Substitutions in a nanobody directed at a bacterial MmcQ/YjbR family protein

A surface that mixes charged and nonpolar groups poses two problems at once: a binder must fit closely enough to displace water, yet compensate the charges it covers. The site on this bacterial MmcQ/YjbR family DNA-binding protein is such a surface, formed mostly of strands and loops bearing acidic, basic and aromatic side chains. All structures and binding effects described here are computed rather than measured.

Target sequence: MPTSKQILNKLRRICLSYPDAEESETWGKPHFRVKNKIFCGFGEEEDGTPVIGFKLSMAHQKKVIARSGFWKAPYVGKHGWVSMDASKIKDWKKVEAFVDESFRLIAPKRTLAKLED

Starting nanobody: QVQLVESGGGLVQPGGSLRLSCAASGSTLSDTSRGWYRQAPGKQRELVAHIDSDGDADYADSVKGRFTISRDNAKNTVYLQMNSLKPEDTAVYYCNEAPPEEYWGVYFGPLPKGSWGQGTQVTVSS

Modelled complex:
């Protein structure tokens, strides 16, 4: 099983590939921001289970949280946020797609224009 | 920038009540979450209550049924009504205003980034 550090390093490579993306350490755990707004986060359950968070459209959130290993994020779930058990990721292309959707929902239009081309 | 000022703290006997207020001034975000946190001596700052822009509230288990968070958007003010106070409620109470996504990580212990007040002391003692 991959370690939390290995999982986080993969997530860093994905998140920091986006324009204007930055990693924050103000919460003691890494979160990824675009123009100071979180678009992806990483945390751990009390038992050490790694968790990735991202925002989806409301319709997509509804479908995704019906799957094993996904749930509505506490406090912010009504705003499209999803938490994912990252200990059992087999297909990182799915994580890339979730991060891409989250980034596009949160980033300003000027930043999104940099993805064109 | 948002400035937050807490008020309403004080000394109260066990079983008593206090109402805290958190007034915001300056530019405020239209879609913000507000939270009340507390920090007892030697302890980490912990979430007590959260309210989103729609008025939906969440509470720490230790205060459910005793505390009520509410907001008055016209006055840019958030309230914490604290009833049936116990000595373990003694702490400095802080308010926070932040974009909703800052509260994603709160479940795991991190504090939201946003704006913080200077705090108001609540002491519950006989």
């Amino acid at each position: 099983m991959p370690t939390s550090k290995q999982i986080l390093n993969k997530l860093r490579r994905i998140c920091l590939s986006y324009p204007d993306a930055e990693e924050s350490e103000t919460w003691g755990k890494p979160h990824f921001r675009v123009k100071n707004k979180i678009f992806c986060g990483f945390g751990e359950e009390e038992d050490g289970t790694p968790v990735i968070g991202f925002k989806l459209s409301m319709a997509h959130q509804k479908k995704v949280i019906a799957r094993s290993g996904f749930w509505k994020a506490p406090y912010v779930g009504k705003h499209g946020w999803v938490s994912m058990d990252a200990s059992k990721i087999k297909d990182w292309k799915k994580v890339e797609a979730f991060v891409d959707e989250s980034f596009r929902l949160i980033a300003p239009k000027r930043t999104l224009a940099k993805l064109e081309d | 920038q948002v400035q937050l000022v807490e008020s309403g703290g004080g000394l109260v006997q066990p079983g008593g009540s206090l109402r805290l207020s958190c007034a915001a001034s300056g530019s405020t975000l239209s879609d913000t979450s507000r939270g009340w946190y507390r920090q007892a001596p030697g302890k980490q700052r912990e979430l007590v209550a959260h309210i989103d822009s729609d008025g939906d509230a969440d509470y720490a288990d230790s205060v459910k049924g005793r505390f009520t968070i509410s907001r008055d958007n016209a006055k840019n003010t958030v309230y914490l009504q604290m009833n049936s106070l116990k000595p373990e409620d003694t702490a400095v109470y802080y308010c926070n205003e932040a974009p909703p996504e800052e509260y994603w990580g709160v479940y795991f212990g991190p504090l939201p980034k946003g704006s913080w007040g200077q705090g108001t002391q609540v002491t519950v003692s006989s």

Numbering is sequential along each chain and follows no antibody scheme. Each design is made from, and compared with, the best so far, called the baseline. All substitutions are in the nanobody, and target residues are marked as such.

The model estimates that P99Y, in the CDR3 loop, greatly boosts binding. The starting nanobody has no reliable placement on the target, whereas this design settles with Y99 against target K37. An aromatic ring suits the hydrocarbon stem of a lysine, and removing proline may also free the loop to adopt a better shape. P99Y enters the baseline.

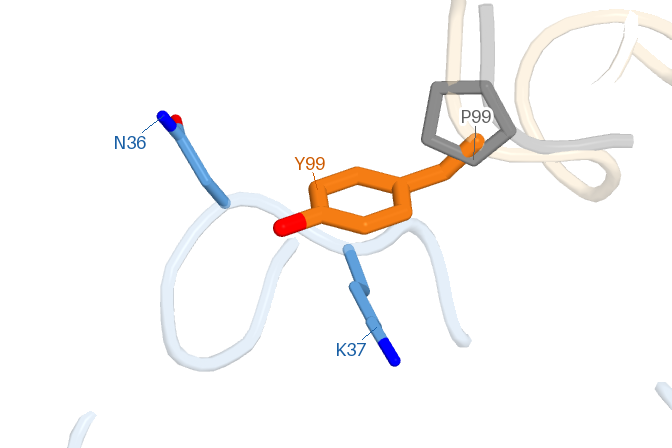
P99Y beside target N36 and K37, with the old side chain in gray, the new one in orange and target residues in blue. Throughout, dashed lines are the polar contacts of just the one model drawn; the discussion ignores those that don't recur across predictions.

Predicted engagement of the target by the D52R/K113G design wanes sharply. In the baseline, D52 in CDR2 grazes target K78 and H79, while K113 in CDR3 hydrogen-bonds to target N36 and rests on target R33 despite their like charges. The new design cannot be placed with confidence. Arginine may be repelled by target K78, and glycine has no side chain to replace the lysine, but the two effects cannot be separated.

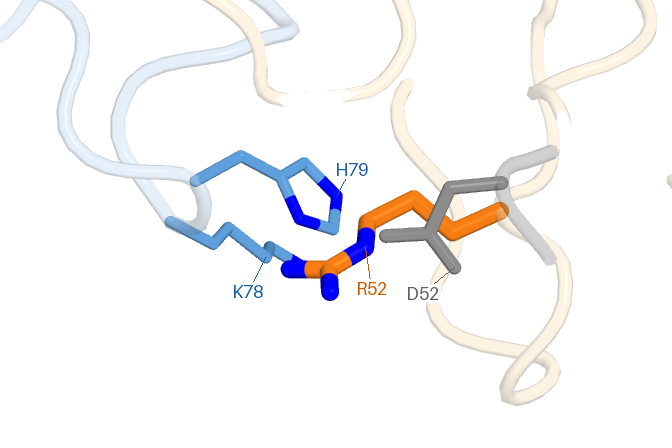
D52R near target K78 and H79, with the variant laid onto the earlier design's pose.

For Y103G in CDR3, the computed call is far worse. Y103 only brushes target P74, Y75 and V76, yet without it the model finds no dependable pose. Such light contacts do not explain the loss. The ring may support the loop's shape, or glycine may leave the backbone too flexible.

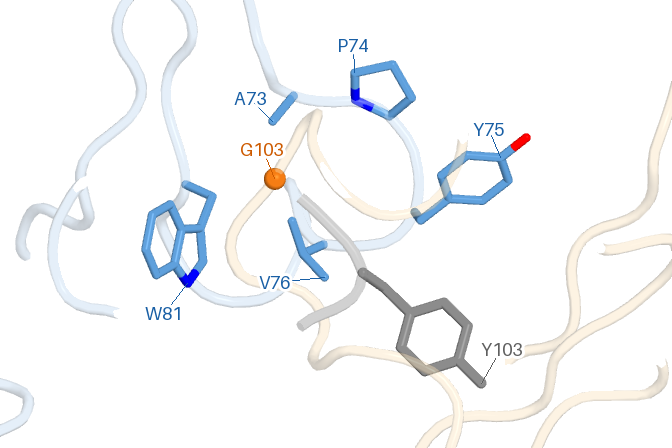
Y103G laid onto the earlier design's pose, near target A73, P74, Y75, V76 and W81.

The predicted verdict on P110G/K113R, both in CDR3, is strongly beneficial. G110 gives up proline's contact with target K29. R113 keeps the lysine's contacts with target R33 and N36 and adds a salt bridge to target E22, plausibly through arginine's longer reach. Elsewhere, W104 gains contact with target V51 and Y107 loses a hydrogen bond to target E45, suggesting that the loop shifts. Either the new charge pair or the freer backbone could be responsible, and both substitutions are carried forward.

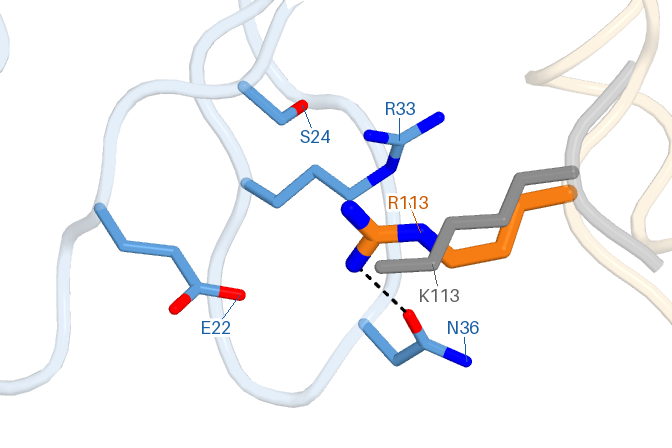
K113R with target E22, S24, R33 and N36.

The model estimates that E102D in CDR3 leaves binding about the same. Both acids form a salt bridge with target R33 and lie against target I38, so the charge pair appears to tolerate a side chain shorter by one carbon. The baseline keeps E102.

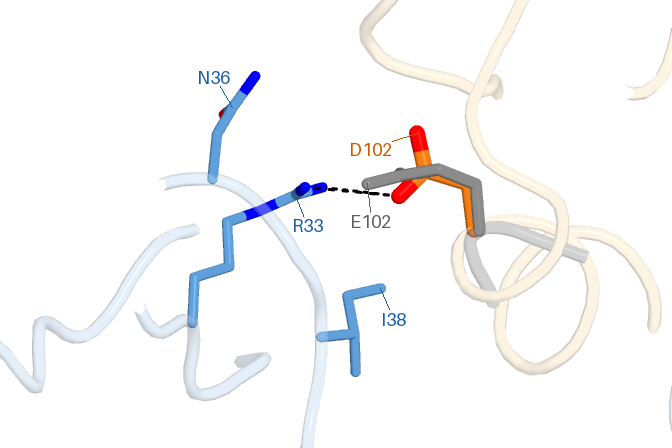
E102D with target R33, N36 and I38.

Engagement by the D56E/Y107L design is predicted to weaken. In CDR2, D56 forms a salt bridge with target K78, whereas the longer E56 merely rests against it. In CDR3, leucine at 107 still meets target P74 and Y75, and P100 gains contact with target H79. The lost charge pair and the lost aromatic ring are both plausible costs, and neither substitution is kept.

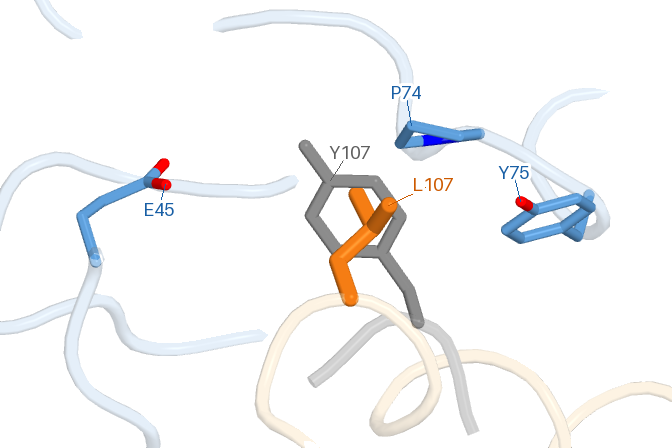
Y107L with target E45, P74 and Y75.

For P100A in CDR3, the modelled call is no real difference. Proline skims target V76 and H79, while alanine sits more firmly against the histidine. A single methyl group may bury too little surface to matter, and P100 stays.

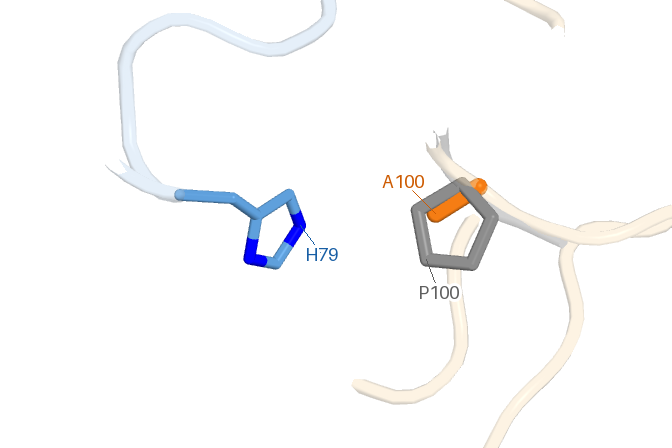
P100A beside target H79.

The computed verdict on P100I is beneficial. Isoleucine also turns proline's glancing contacts into packing against target H79. Because alanine reaches the same partner without a gain, the benefit probably comes from the larger, branched side chain rather than from removing proline alone. I100 joins the baseline.

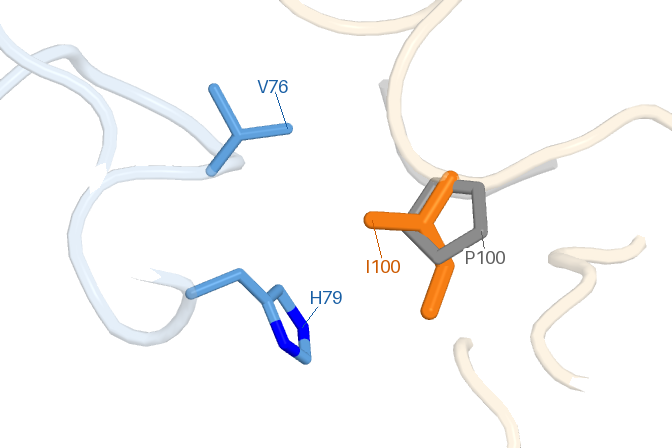
P100I with target V76 and H79.

The model estimates that Y107L on its own greatly diminishes binding. Both side chains lie against target P74 and Y75, so the contact partners do not explain the result. A flat aromatic face may fit those two rings better than branched leucine does, which would also agree with the loss predicted for D56E/Y107L. Y107 is retained.

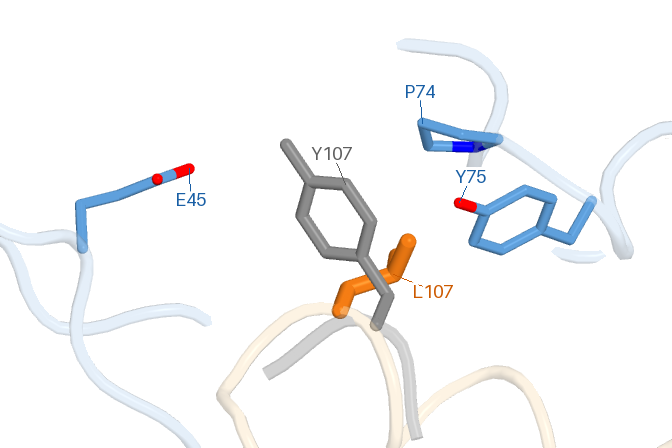
Y107L as a single substitution, with target E45, P74 and Y75.

Modelled engagement by the G105A design persists essentially unchanged. Glycine at this CDR3 position hardly reaches target H31, and alanine makes fuller contact with it. There seems to be room for a methyl group but little reward for it, so the baseline keeps G105.

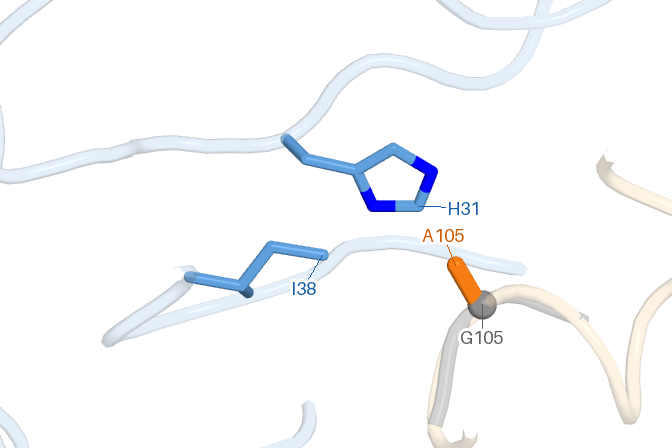
G105A with target H31 and I38.

For Y103D/G105F/G110E/R113T, all in CDR3, the predicted call is far worse. Each new side chain finds partners: D103 meets target Y75 and V76, F105 target T26, H31 and I38, E110 target W27 and K29, and T113 target T26. However, position 113 lets go of target R33 and N36, CDR2 residue D54 loses its salt bridge to target K78, and framework residue L47 leaves target Y75. A bulky ring at 105 may displace the loop, and acids beside nonpolar groups may be costly to strip of water, but no single cause is isolated.

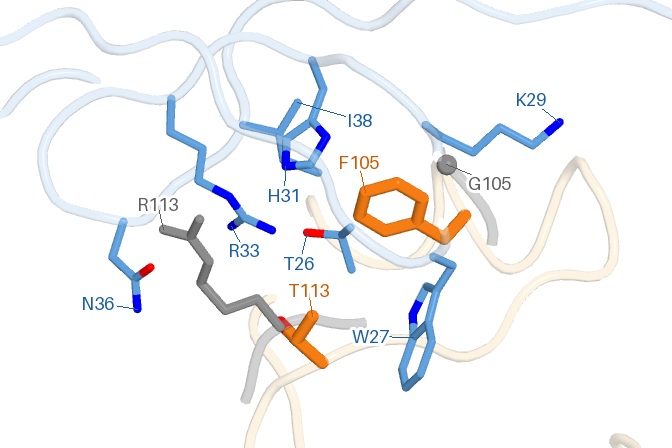
R113T and G105F with target T26, W27, K29, H31, R33, N36 and I38.

The modelled verdict on E102Q/F108N in CDR3 is strongly detrimental. Neutral Q102 stays against target I38 but forfeits the salt bridge to target R33. F108 spreads across target G43, E44, E45 and V51, whereas the small, polar N108 only grazes target E45. The contacts of L47 with target Y75 and D54 with target K78 also disappear. Losing either the charge pair or the broad aromatic cover could account for the decline.

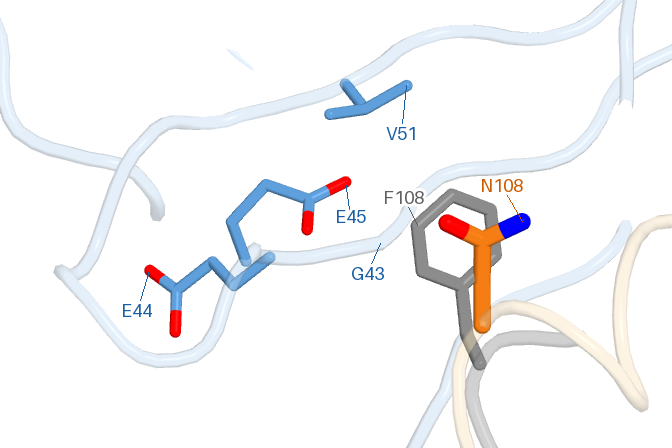
F108N with target G43, E44, E45 and V51.

The model estimates that Y99Q/Y103Q/W104N/Y107L severely diminishes binding. With four CDR3 aromatics removed, no credible pose remains. In the baseline, W104 nestles among target H31, G41, F42, V51, I52, G53, V76 and W81 and hydrogen-bonds to target S83. The target's glycines probably leave a hollow that suits an indole and that asparagine cannot fill. The tryptophan's share is uncertain, however, because Y107L is already costly alone and the rings at 99 and 103 go too.

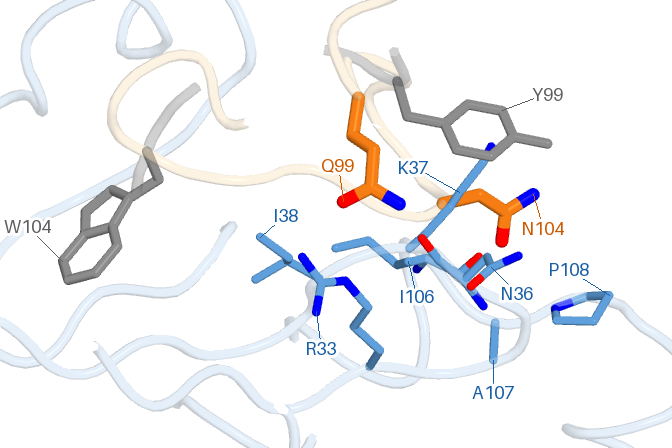
W104N and Y99Q laid onto the earlier design's pose, with target R33, N36, K37, I38, I106, A107 and P108.

Engagement by the T28I/D52E/E102D/G105A design is predicted to intensify. E52 keeps the salt bridge that D52 makes to target K78 in this baseline, and adds a hydrogen bond and packing with target H79. D102 still pairs with target R33, A105 meets target H31, and position 28 in CDR1 has no lasting contact before or after. Y107 also regains its hydrogen bond to target E45. Since E102D and G105A each make little difference alone, the longer acid at 52 is the likeliest contributor, although no design isolates it. All four substitutions are carried forward.

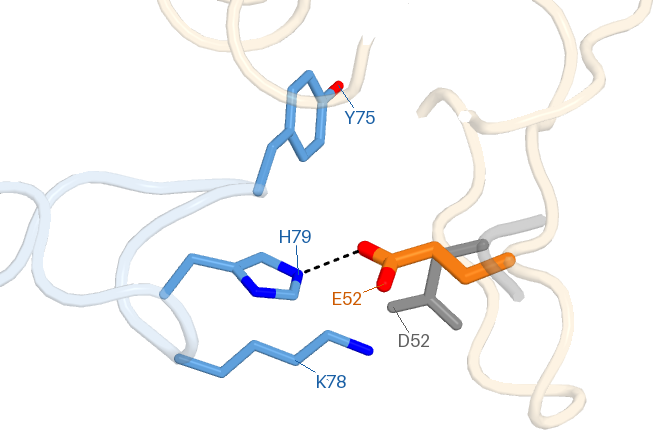
D52E with target Y75, K78 and H79.

For D102N/L111P in CDR3, the computed call is worse. N102 trades the salt bridge with target R33 for hydrogen bonds to that residue and to the backbone of target N36 and I38. P111 keeps leucine's contact with target W27 and adds target T26, while F108 loses contact with target E45. Neutral hydrogen bonds may not make up for the charge pair, or proline may distort the loop. The baseline stands.

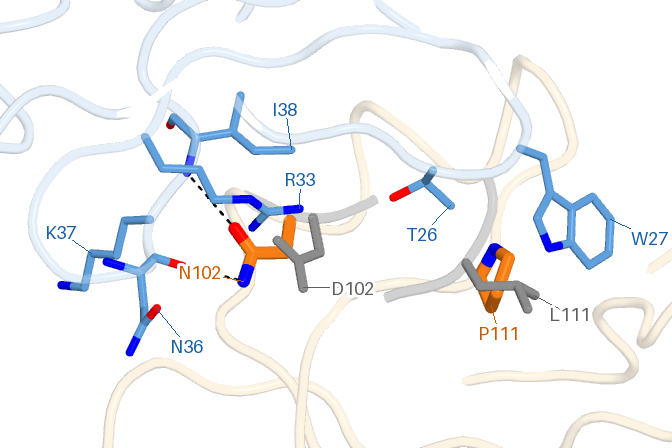
D102N and L111P with target T26, W27, R33, N36, K37 and I38.

The predicted verdict on E101I/G110D in CDR3 is detrimental. I101 lies against target K37, I38 and W81, just as glutamate does. Where G110 only brushes target T26, D110 hydrogen-bonds to target T26 and H31 and touches target W27. These contacts do not explain the loss, though removing an acid near target K37 or restricting the backbone at 110 could contribute. Neither substitution is kept.

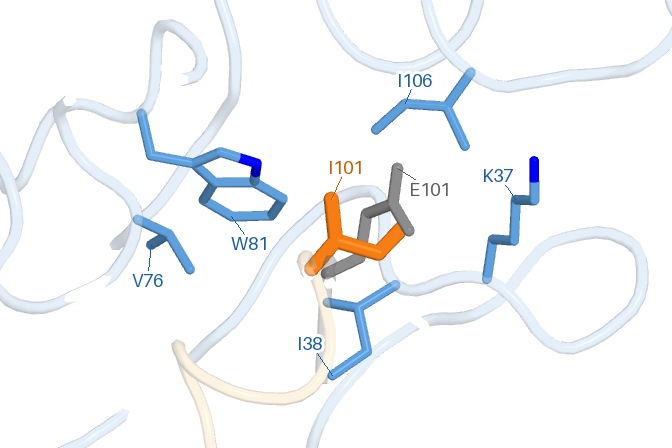
E101I with target K37, I38, V76, W81 and I106.

The best design overall carries T28I/D52E/P99Y/P100I/E102D/G105A/P110G/K113R. Its interface is modelled with confidence, and it is predicted to bind far better than the starting nanobody.

Final sequence: QVQLVESGGGLVQPGGSLRLSCAASGSILSDTSRGWYRQAPGKQRELVAHIESDGDADYADSVKGRFTISRDNAKNTVYLQMNSLKPEDTAVYYCNEAYIEDYWAVYFGGLPRGSWGQGTQVTVSS

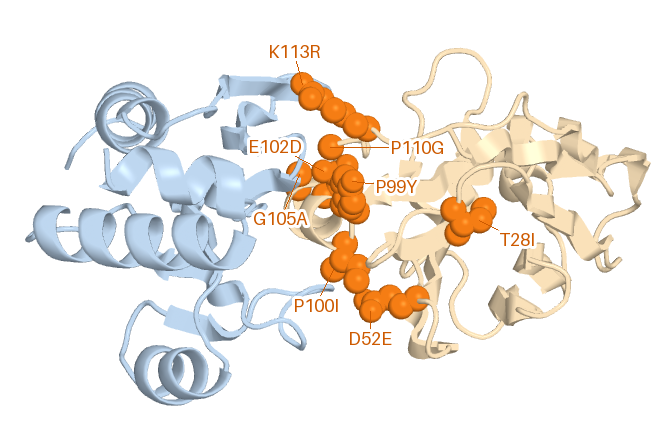
The final complex, with the target in pale blue, the nanobody in pale orange and side chains that differ from the start as orange spheres.

The predictions favor a binder whose CDR3 carries the interface with large aromatic side chains: Y99 on target K37, W104 among target G41, V51, G53 and W81, Y107 on target P74 and Y75, and F108 across target G43 to E45. They also favor a branched nonpolar residue at 100 against target H79, and tyrosine over glycine at 103. Single substitutions support the choices at 99, 100, 103 and 107, while those at 104 and 108 rest on contacts and combined changes.

Around this core, the predictions favor complementary charges: acids at CDR2 positions 52, 54 and 56 around target K78, either acid at 102 for target R33, and arginine at 113, which holds target N36 and in some designs reaches target E22. Glycine or alanine suits 105, and glycine at 110 accompanies the best results. They argue against removing the CDR3 aromatics and, less certainly because the changes come in groups, against a positive charge at 52, a neutral amide at 102, a bulky ring at 105, an acid at 110 or a short residue at 113, even where such changes add contacts.